Designing a minibinder against an Smr/MutS family protein

The target is an Smr/MutS family protein from Oscillospiraceae, possibly a single domain of it.

Target sequence: MAGCQIINIESGRPTVDVARARLNQSLRNAKSAGYTVAKVIHGYGSSGTGGAIKADVQRVLQQKRSAGQIKAYVKGEDFSPFDASARLIVERCPQMARDIDYNRQNHGVTIVLL

Starting binder sequence: QKLSKREQHDKSMRRLKRFAKKNRDPEEVAAVIKAVRADLEFLYGDSDDEDEADDKKYFLRELRQMLKAARKKKAA

In silico complex, binder last:
């Protein structure tokens, strides 16, 4: 059973463009390494640049899902039994039901099914 | 932020009731109920605490009733 790769794209307070490059490379690396799930740490609104990075992450992940490059994604605030993508993620990687962010409404992460 | 097991499940049950009231797809409602039940079984496990065992029994009964209601709507 493959696990979850943690991907921190906000470290060092990067620009949105730098964070996007980290996201793209890290998702490729995680998929190549055989991980089932990636947890992307991007931050959110109250930290200044965190909101802009989060918004860009959502846009990029939507494009990747539409292109078939990822299977699903869910914002940390929606990572719960009440979200269909969250249910799929837990189905494919049951350890995510024990994840510290599960059912915690963590606005600073996004969970990706690779 | 730390919520007790009881508080976490009370929050989930309130959210589930709102979701079931607003959502007209009985299959999705049943899927959510099953997922909440699975979370409850994991969180409580095989607790020796009598209060936790009583809470688990209470929540399982509520979830069973809600699932039965959702299946009845599917049949209609």
């Amino acid at each position: 059973m493959a696990g979850c790769q943690i991907i921190n794209i906000e470290s060092g307070r990067p620009t949105v463009d730098v964070a996007r490059a980290r996201l793209n490379q890290s998702l490729r690396n995680a998929k190549s390494a055989g991980y089932t799930v990636a947890k992307v740490i991007h931050g959110y609104g109250s930290s200044g640049t965190g909101g802009a990075i989060k918004a860009d992450v959502q846009r990029v992940l939507q494009q990747k899902r539409s292109a078939g490059q990822i299977k699903a994604y869910v914002k940390g605030e929606d990572f719960s039994p009440f979200d269909a993508s969250a249910r799929l993620i837990v189905e494919r990687c049951p350890q995510m039901a024990r994840d510290i962010d599960y059912n915690r409404q963590n606005h600073g992460v996004t969970i990706v099914l690779l | 932020q730390k919520l007790s097991k009881r508080e976490q499940h009370d929050k989930s049950m309130r959210r589930l009731k709102r979701f079931a009231k607003k959502n007209r797809d009985p299959e999705e409602v049943a899927a959510v109920i099953k997922a909440v039940r699975a979370d409850l079984e994991f969180l409580y496990g095989d607790s020796d605490d009598e209060d936790e065992a009583d809470d688990k029994k209470y929540f399982l009964r509520e979830l069973r009733q809600m699932l039965k209601a959702a299946r009845k709507k599917k049949a209609a």

Nothing here was measured at the bench, and every structure and outcome is a computed prediction.

Step 1. The first edits are Q8E and R15Y, both in the binder's first helix. Q8 has no regular partner on the target, while R15 lies against target F82. By the model, the variant is less likely to bind than the starting design, which remains the incumbent. It cannot be placed on the target with confidence, so there are no new contacts to read. A rigid tyrosine may fit beside F82 less easily than the flexible stem of arginine, but the pair also makes the helix more negative, and either effect could matter.

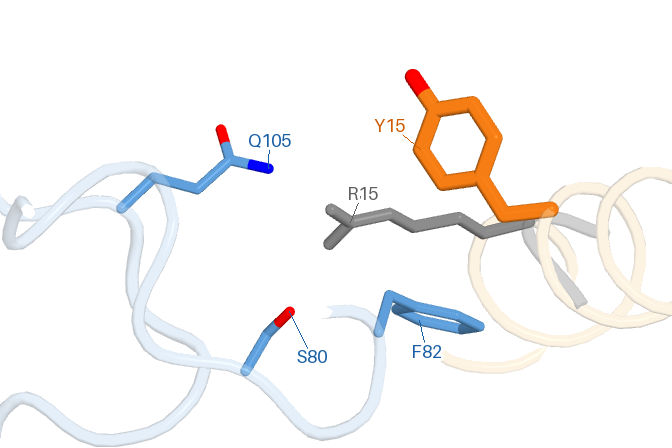
The R15Y edit near target S80, F82 and Q105, with the old side chain in gray, the new one in orange and target residues in blue. The close-ups each come from a single predicted structure, whose polar contacts are dashed; only those that persist from model to model count as bonds in the text.

Step 2. Next come Q8H in helix 1, and V32L and F42I in helix 2. Q8 sits free, V32 touches target F82, and F42 rests against target R98. The model finds this combination less likely to bind, and it is dropped. Again no reliable pose emerges. Leucine may crowd the space beside F82, though with three simultaneous edits I cannot assign the loss to any one.

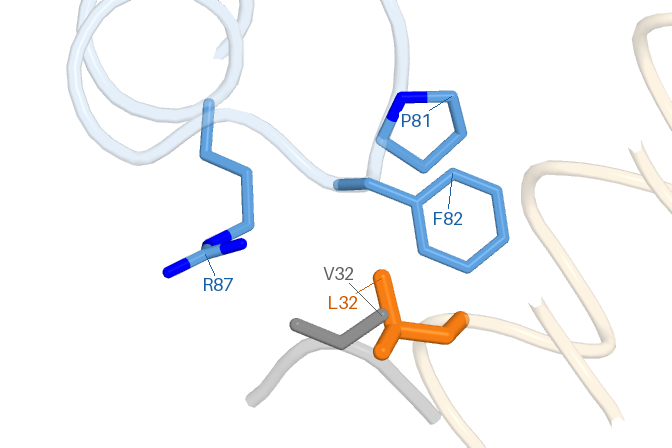
The V32L edit, shown with target P81, F82 and R87.

Step 3. R15Y returns, now paired with E28Q in helix 2. In the incumbent, R15 contacts target F82 and E28 forms a salt bridge with target R87. Binding is less likely by the model, so the starting design stays. The placement of the variant is uncertain. Glutamine keeps roughly the shape of glutamate but gives up the charge that complements R87. R15Y has now appeared in two losing variants, which makes it suspect, although it has not been tested alone.

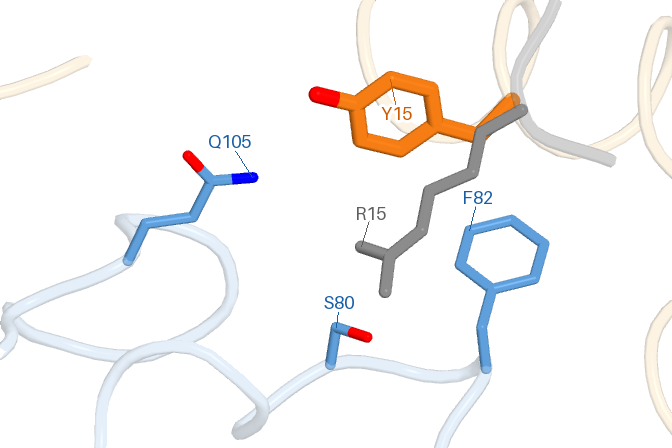
The R15Y edit beside target S80, F82 and Q105.

Step 4. Two phenylalanines go in, through Q1F and L16F. Q1, in the binder's N-terminal loop, only grazes target R104, whereas L16 in helix 1 is one of the side chains gathered around target F82. This variant is predicted to be less likely to bind and is set aside. The model offers no dependable arrangement of the complex. One possibility is that a ring at position 16 takes up room that F82 needs, but Q1F could also contribute.

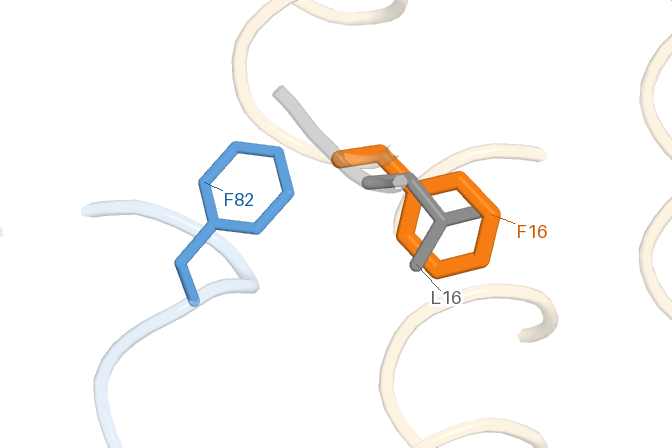
The L16F edit next to target F82.

Step 5. S4T alters the N-terminal loop and K11A alters helix 1. Neither original residue holds a consistent contact with the target. The predicted likelihood of binding is essentially unchanged, and the incumbent is kept. T4 and A11 are just as unengaged, which is probably why these edits matter little in this design.

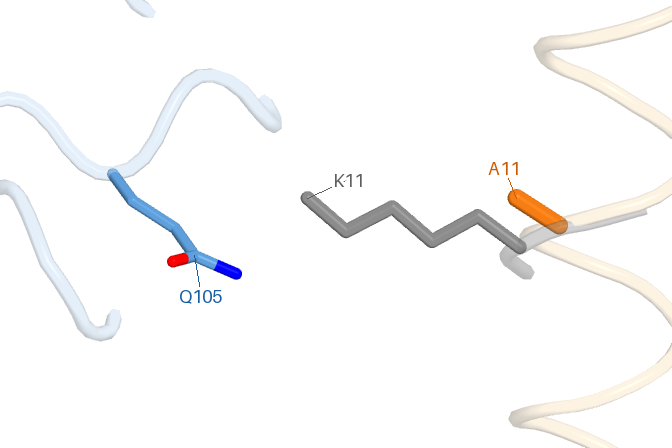
The K11A edit, with target Q105.

Step 6. This step combines R15L and F19I in helix 1 with A35Q in helix 2. R15 and F19 both lean on target F82, and A35 fits against target P81 and R87. The model rates the result less likely to bind, and none of the edits is retained. No trustworthy pose is available to inspect. The edits remove a long side chain and an aromatic ring from around F82 and put a larger, polar residue where alanine sat close to the target. Any of these could spoil the fit.

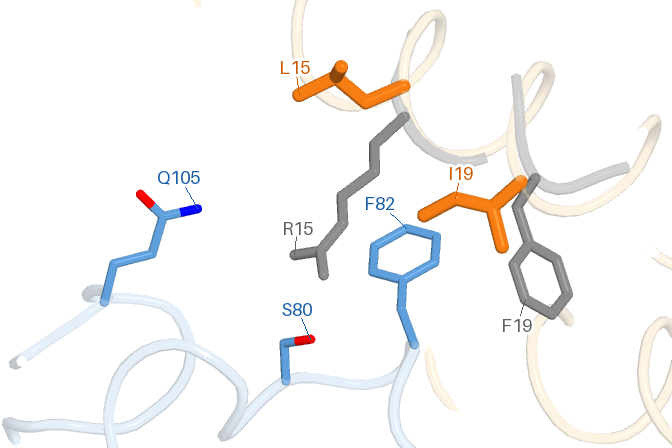
The R15L and F19I edits with target S80, F82 and Q105, the variant laid onto the earlier design's pose.

Step 7. A single edit, D39F, is made in helix 2. The aspartate lies against target Y102 and hydrogen bonds to it. By the model, the variant is far more likely to bind, and it becomes the incumbent. F39 gives up the hydrogen bond but spreads across target Y102, N103 and R104. Other contacts appear too: binder K11 hydrogen bonds to target Q105, binder S12 hydrogen bonds to target N103, and binder V32 reaches target R87. My reading is that a broad ring covers this loop better than a short carboxylate, which is costly to shield from water, and that it seats the binder so helix 1 can engage the same loop.

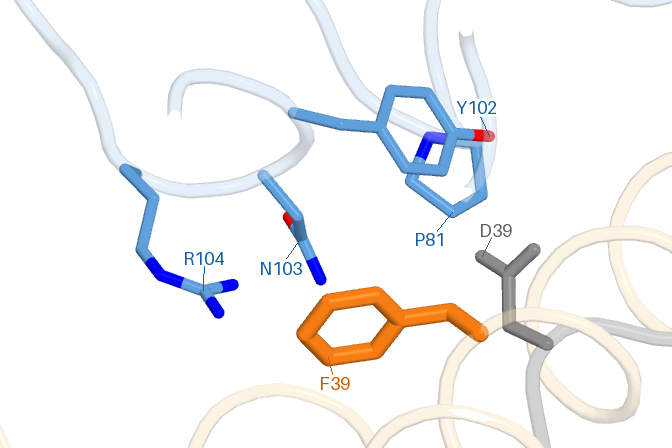
The D39F edit among target P81, Y102, N103 and R104.

Step 8. On this background come S12T in helix 1 and R71E in helix 3. S12 hydrogen bonds to target N103, and R71 has no lasting contact with the target. The pair makes binding more likely in the model, and both edits are carried forward. T12 keeps the hydrogen bond and also touches target F82, while E71 stays out of the interface. Threonine retains the hydroxyl and adds a methyl group, a natural way to serve a polar partner and an aromatic one together. That is the visible explanation, though an indirect effect of the charge reversal at 71 cannot be excluded.

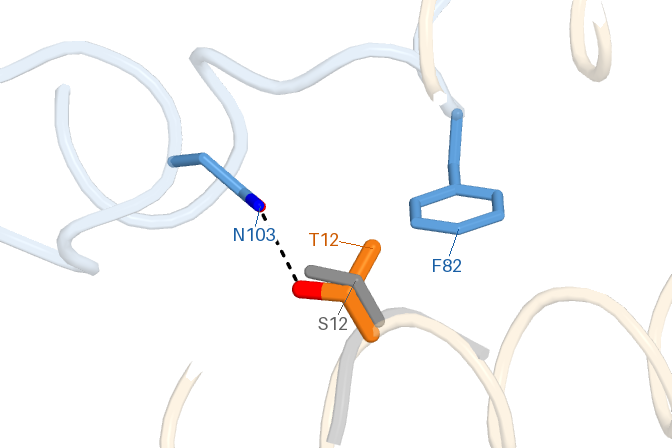
The S12T edit, shown with target F82 and N103.

Step 9. The edits are Q8F, G45S and K56I, one in each helix. In the incumbent, Q8 now rests against target R104, while G45 and K56 have no regular target partners. The model judges the variant more likely to bind, so it takes over with all three edits. F8 lies against R104, binder F39 loses its contact with that arginine, and S45 and I56 remain uninvolved. A nonpolar side chain at 8 may cover the arginine's stem better, and replacing glycine may steady helix 2. The contacts do not settle which edit deserves the credit.

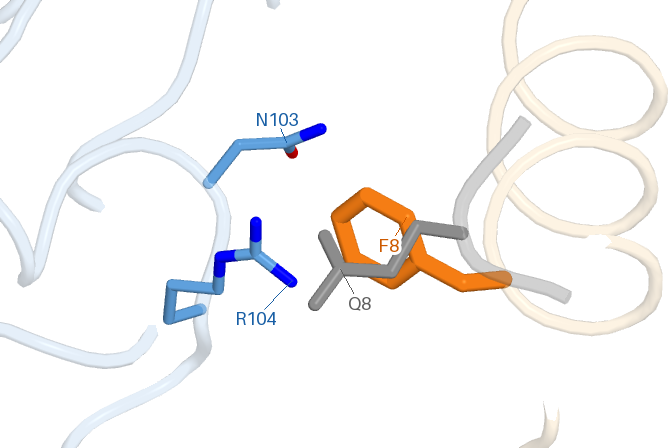
The Q8F edit near target N103 and R104.

Step 10. V32A and F39L shrink two side chains in helix 2. V32 touches target F82, and F39 covers target Y102 and N103. The smaller pair leaves the design less likely to bind, by the model, and is discarded. A32 only brushes target P81, F82 and R87, and its neighbor A31 comes against R87. L39 still meets Y102 and N103, but leucine lacks the flat face of a ring and may cover them less well. This step alone cannot separate that from the looser fit at 32.

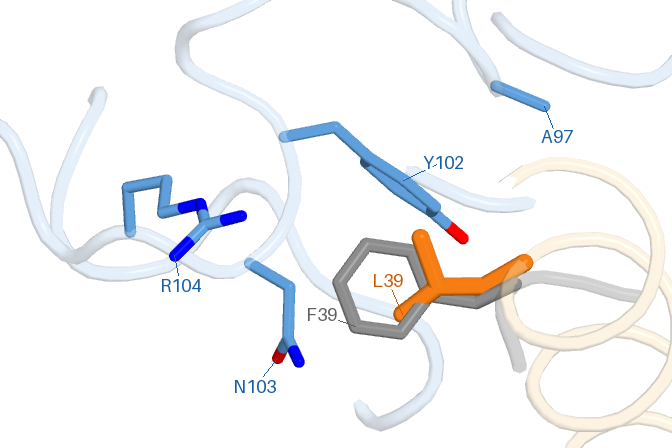
The F39L edit with target A97, Y102, N103 and R104.

Step 11. Helix 1 receives F8L and L16A. F8 sits against target R104, and L16 against target F82. The variant is about as likely to bind as the incumbent, according to the model, and is not adopted. L8 and A16 keep the same partners, and binder F39 regains its contact with R104. Unless the edits offset each other, position 8 does not need to be aromatic, and position 16 can make do with a small side chain.

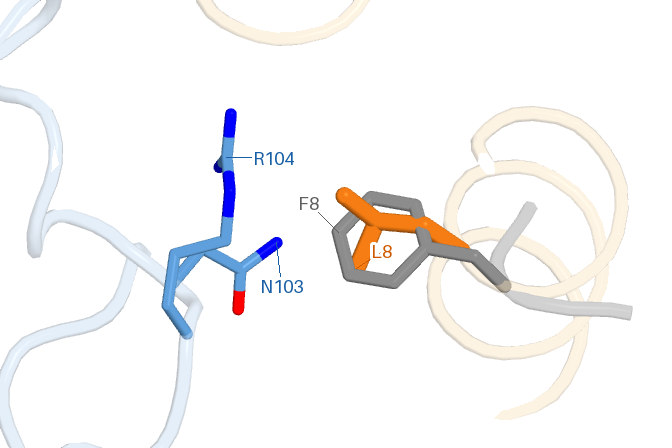
The F8L edit beside target N103 and R104.

Step 12. Now helix 2 receives V36I and F42Q. V36 nestles against target P81 and F82, and F42 lies along target R98. Here the model makes binding far less likely, and the incumbent stands. I36 and Q42 retain those partners, yet the hydrogen bonds from binder K11 to target Q105 and from binder T12 to target N103 both disappear. Since helix 1 was not edited, this suggests a shift in how the whole binder sits. The extra carbon at 36 may act as a wedge, or polar glutamine may give poorer support at 42.

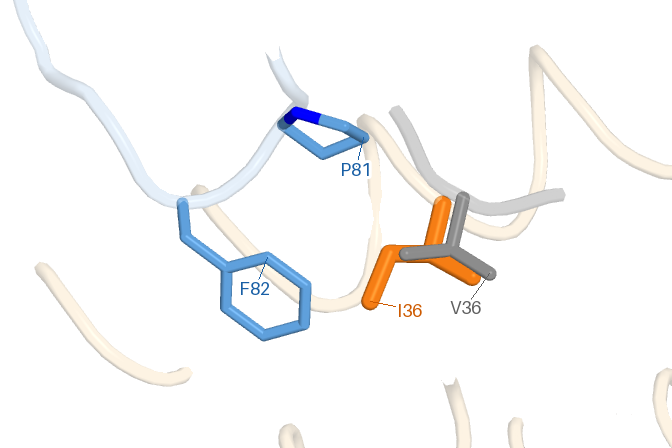
The V36I edit next to target P81 and F82.

Step 13. V32A is tried by itself, trimming the valine that contacts target F82. The model sees no real difference in the likelihood of binding, and valine stays. A32 makes only glancing contact with target P81 and R87, while binder A31 again meets R87, perhaps compensating. This clarifies step 10: because V32A is tolerated alone, the loss there probably came from F39L.

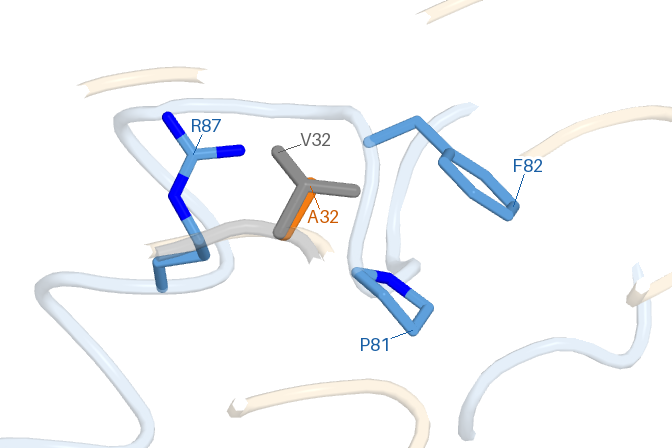
The V32A edit, shown with target P81, F82 and R87.

Step 14. F42I in helix 2 is paired with K57R in helix 3. F42 contacts target R98, and K57 has no persistent target contact. The design comes out more likely to bind, by the model, and becomes the incumbent with both edits. I42 keeps R98 and adds target A97, while R57 remains unengaged. A compact, branched hydrophobe plausibly fits this spot better than a ring, although K57R is not separately tested. F42I was also in the losing variant of step 2, so that result may have reflected its companion edits or the earlier background.

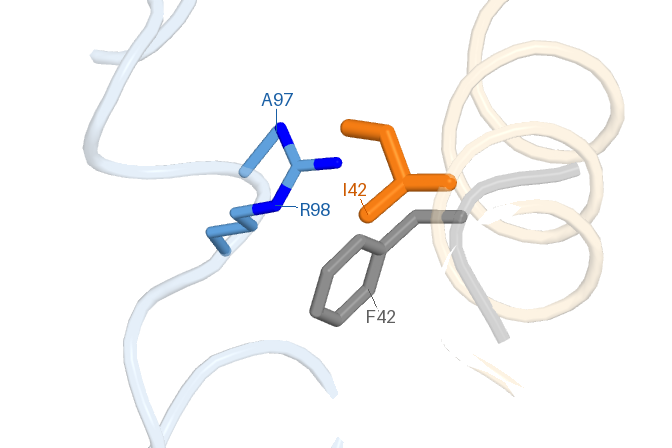
The F42I edit with target A97 and R98.

Step 15. F39I is made alone, replacing the ring that spans target Y102 and N103. Predicted binding becomes less likely, and F39 is retained. I39 holds on to Y102 but no longer reaches N103. Together with the leucine result, this suggests that hydrophobicity is not enough at 39, and that the reach and flat shape of phenylalanine matter.

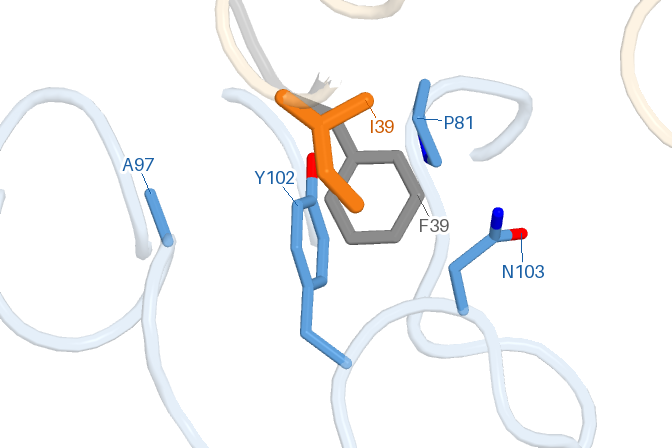
The F39I edit among target P81, A97, Y102 and N103.

Step 16. The edits are L16A in helix 1, and A35T and F39N in helix 2. L16 touches target F82, A35 meets target P81 and R87, and F39 lies over target Y102 and N103. By the model, this variant is far less likely to bind, and it is not kept. A16 and T35 preserve their partners, but N39 contacts only Y102, and binder I42 loses target A97. F39N is the leading suspect, since it restores a short polar residue much like the original aspartate, and L16A seemed tolerable in step 11. Crowding by threonine at 35 may add to the loss.

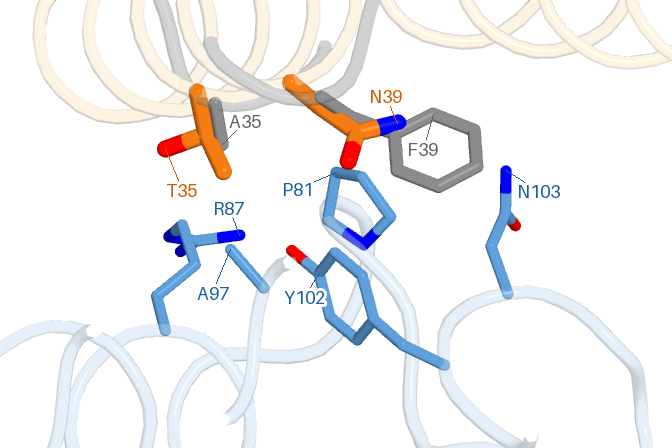
The F39N and A35T edits with target P81, R87, A97, Y102 and N103.

The best design is the one from step 14, carrying Q8F, S12T, D39F, F42I, G45S, K56I, K57R and R71E. The model places it on the target with confidence and finds it far more likely to bind than the starting design.

Final binder sequence: QKLSKREFHDKTMRRLKRFAKKNRDPEEVAAVIKAVRAFLEILYSDSDDEDEADDIRYFLRELRQMLKAAEKKKAA

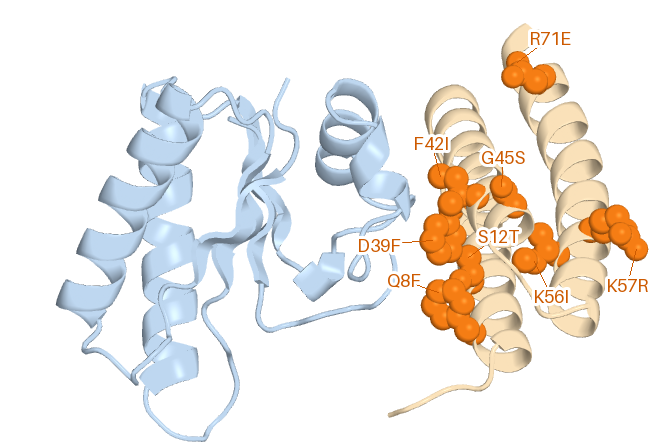
The whole final complex, with the target in pale blue, the binder in pale orange and the side chains that differ from the start as orange spheres.

The predictions favor a binder whose first two helices surround target F82 and cover the loop from Y102 to Q105. The clearest preference is for phenylalanine at binder position 39, against target Y102 and N103; the aliphatic and short polar alternatives all belong to poorer designs. Helix 1 meets the same loop through a sizeable hydrophobe at 8, phenylalanine or apparently leucine, beside target R104, and through hydrogen bonds from K11 to target Q105 and from T12 to target N103.

Around target F82 and neighboring P81, the favored binder residues are T12, R15, L16, F19, V32, A35 and V36. Alanine appears acceptable at 16 or 32, whereas every variant that enlarged 16, 32, 35 or 36 did worse, though always alongside other edits. Position 42 is best served by a hydrophobe, with isoleucine contacting target A97 and R98. Acidic side chains complement the target's arginines in the final model, binder E28 pairing with R87 and binder D46 with R98. On these predictions, the main thing to avoid is losing the ring at 39, followed more tentatively by adding bulk near P81 and F82, replacing R15, neutralizing E28 or making position 42 polar.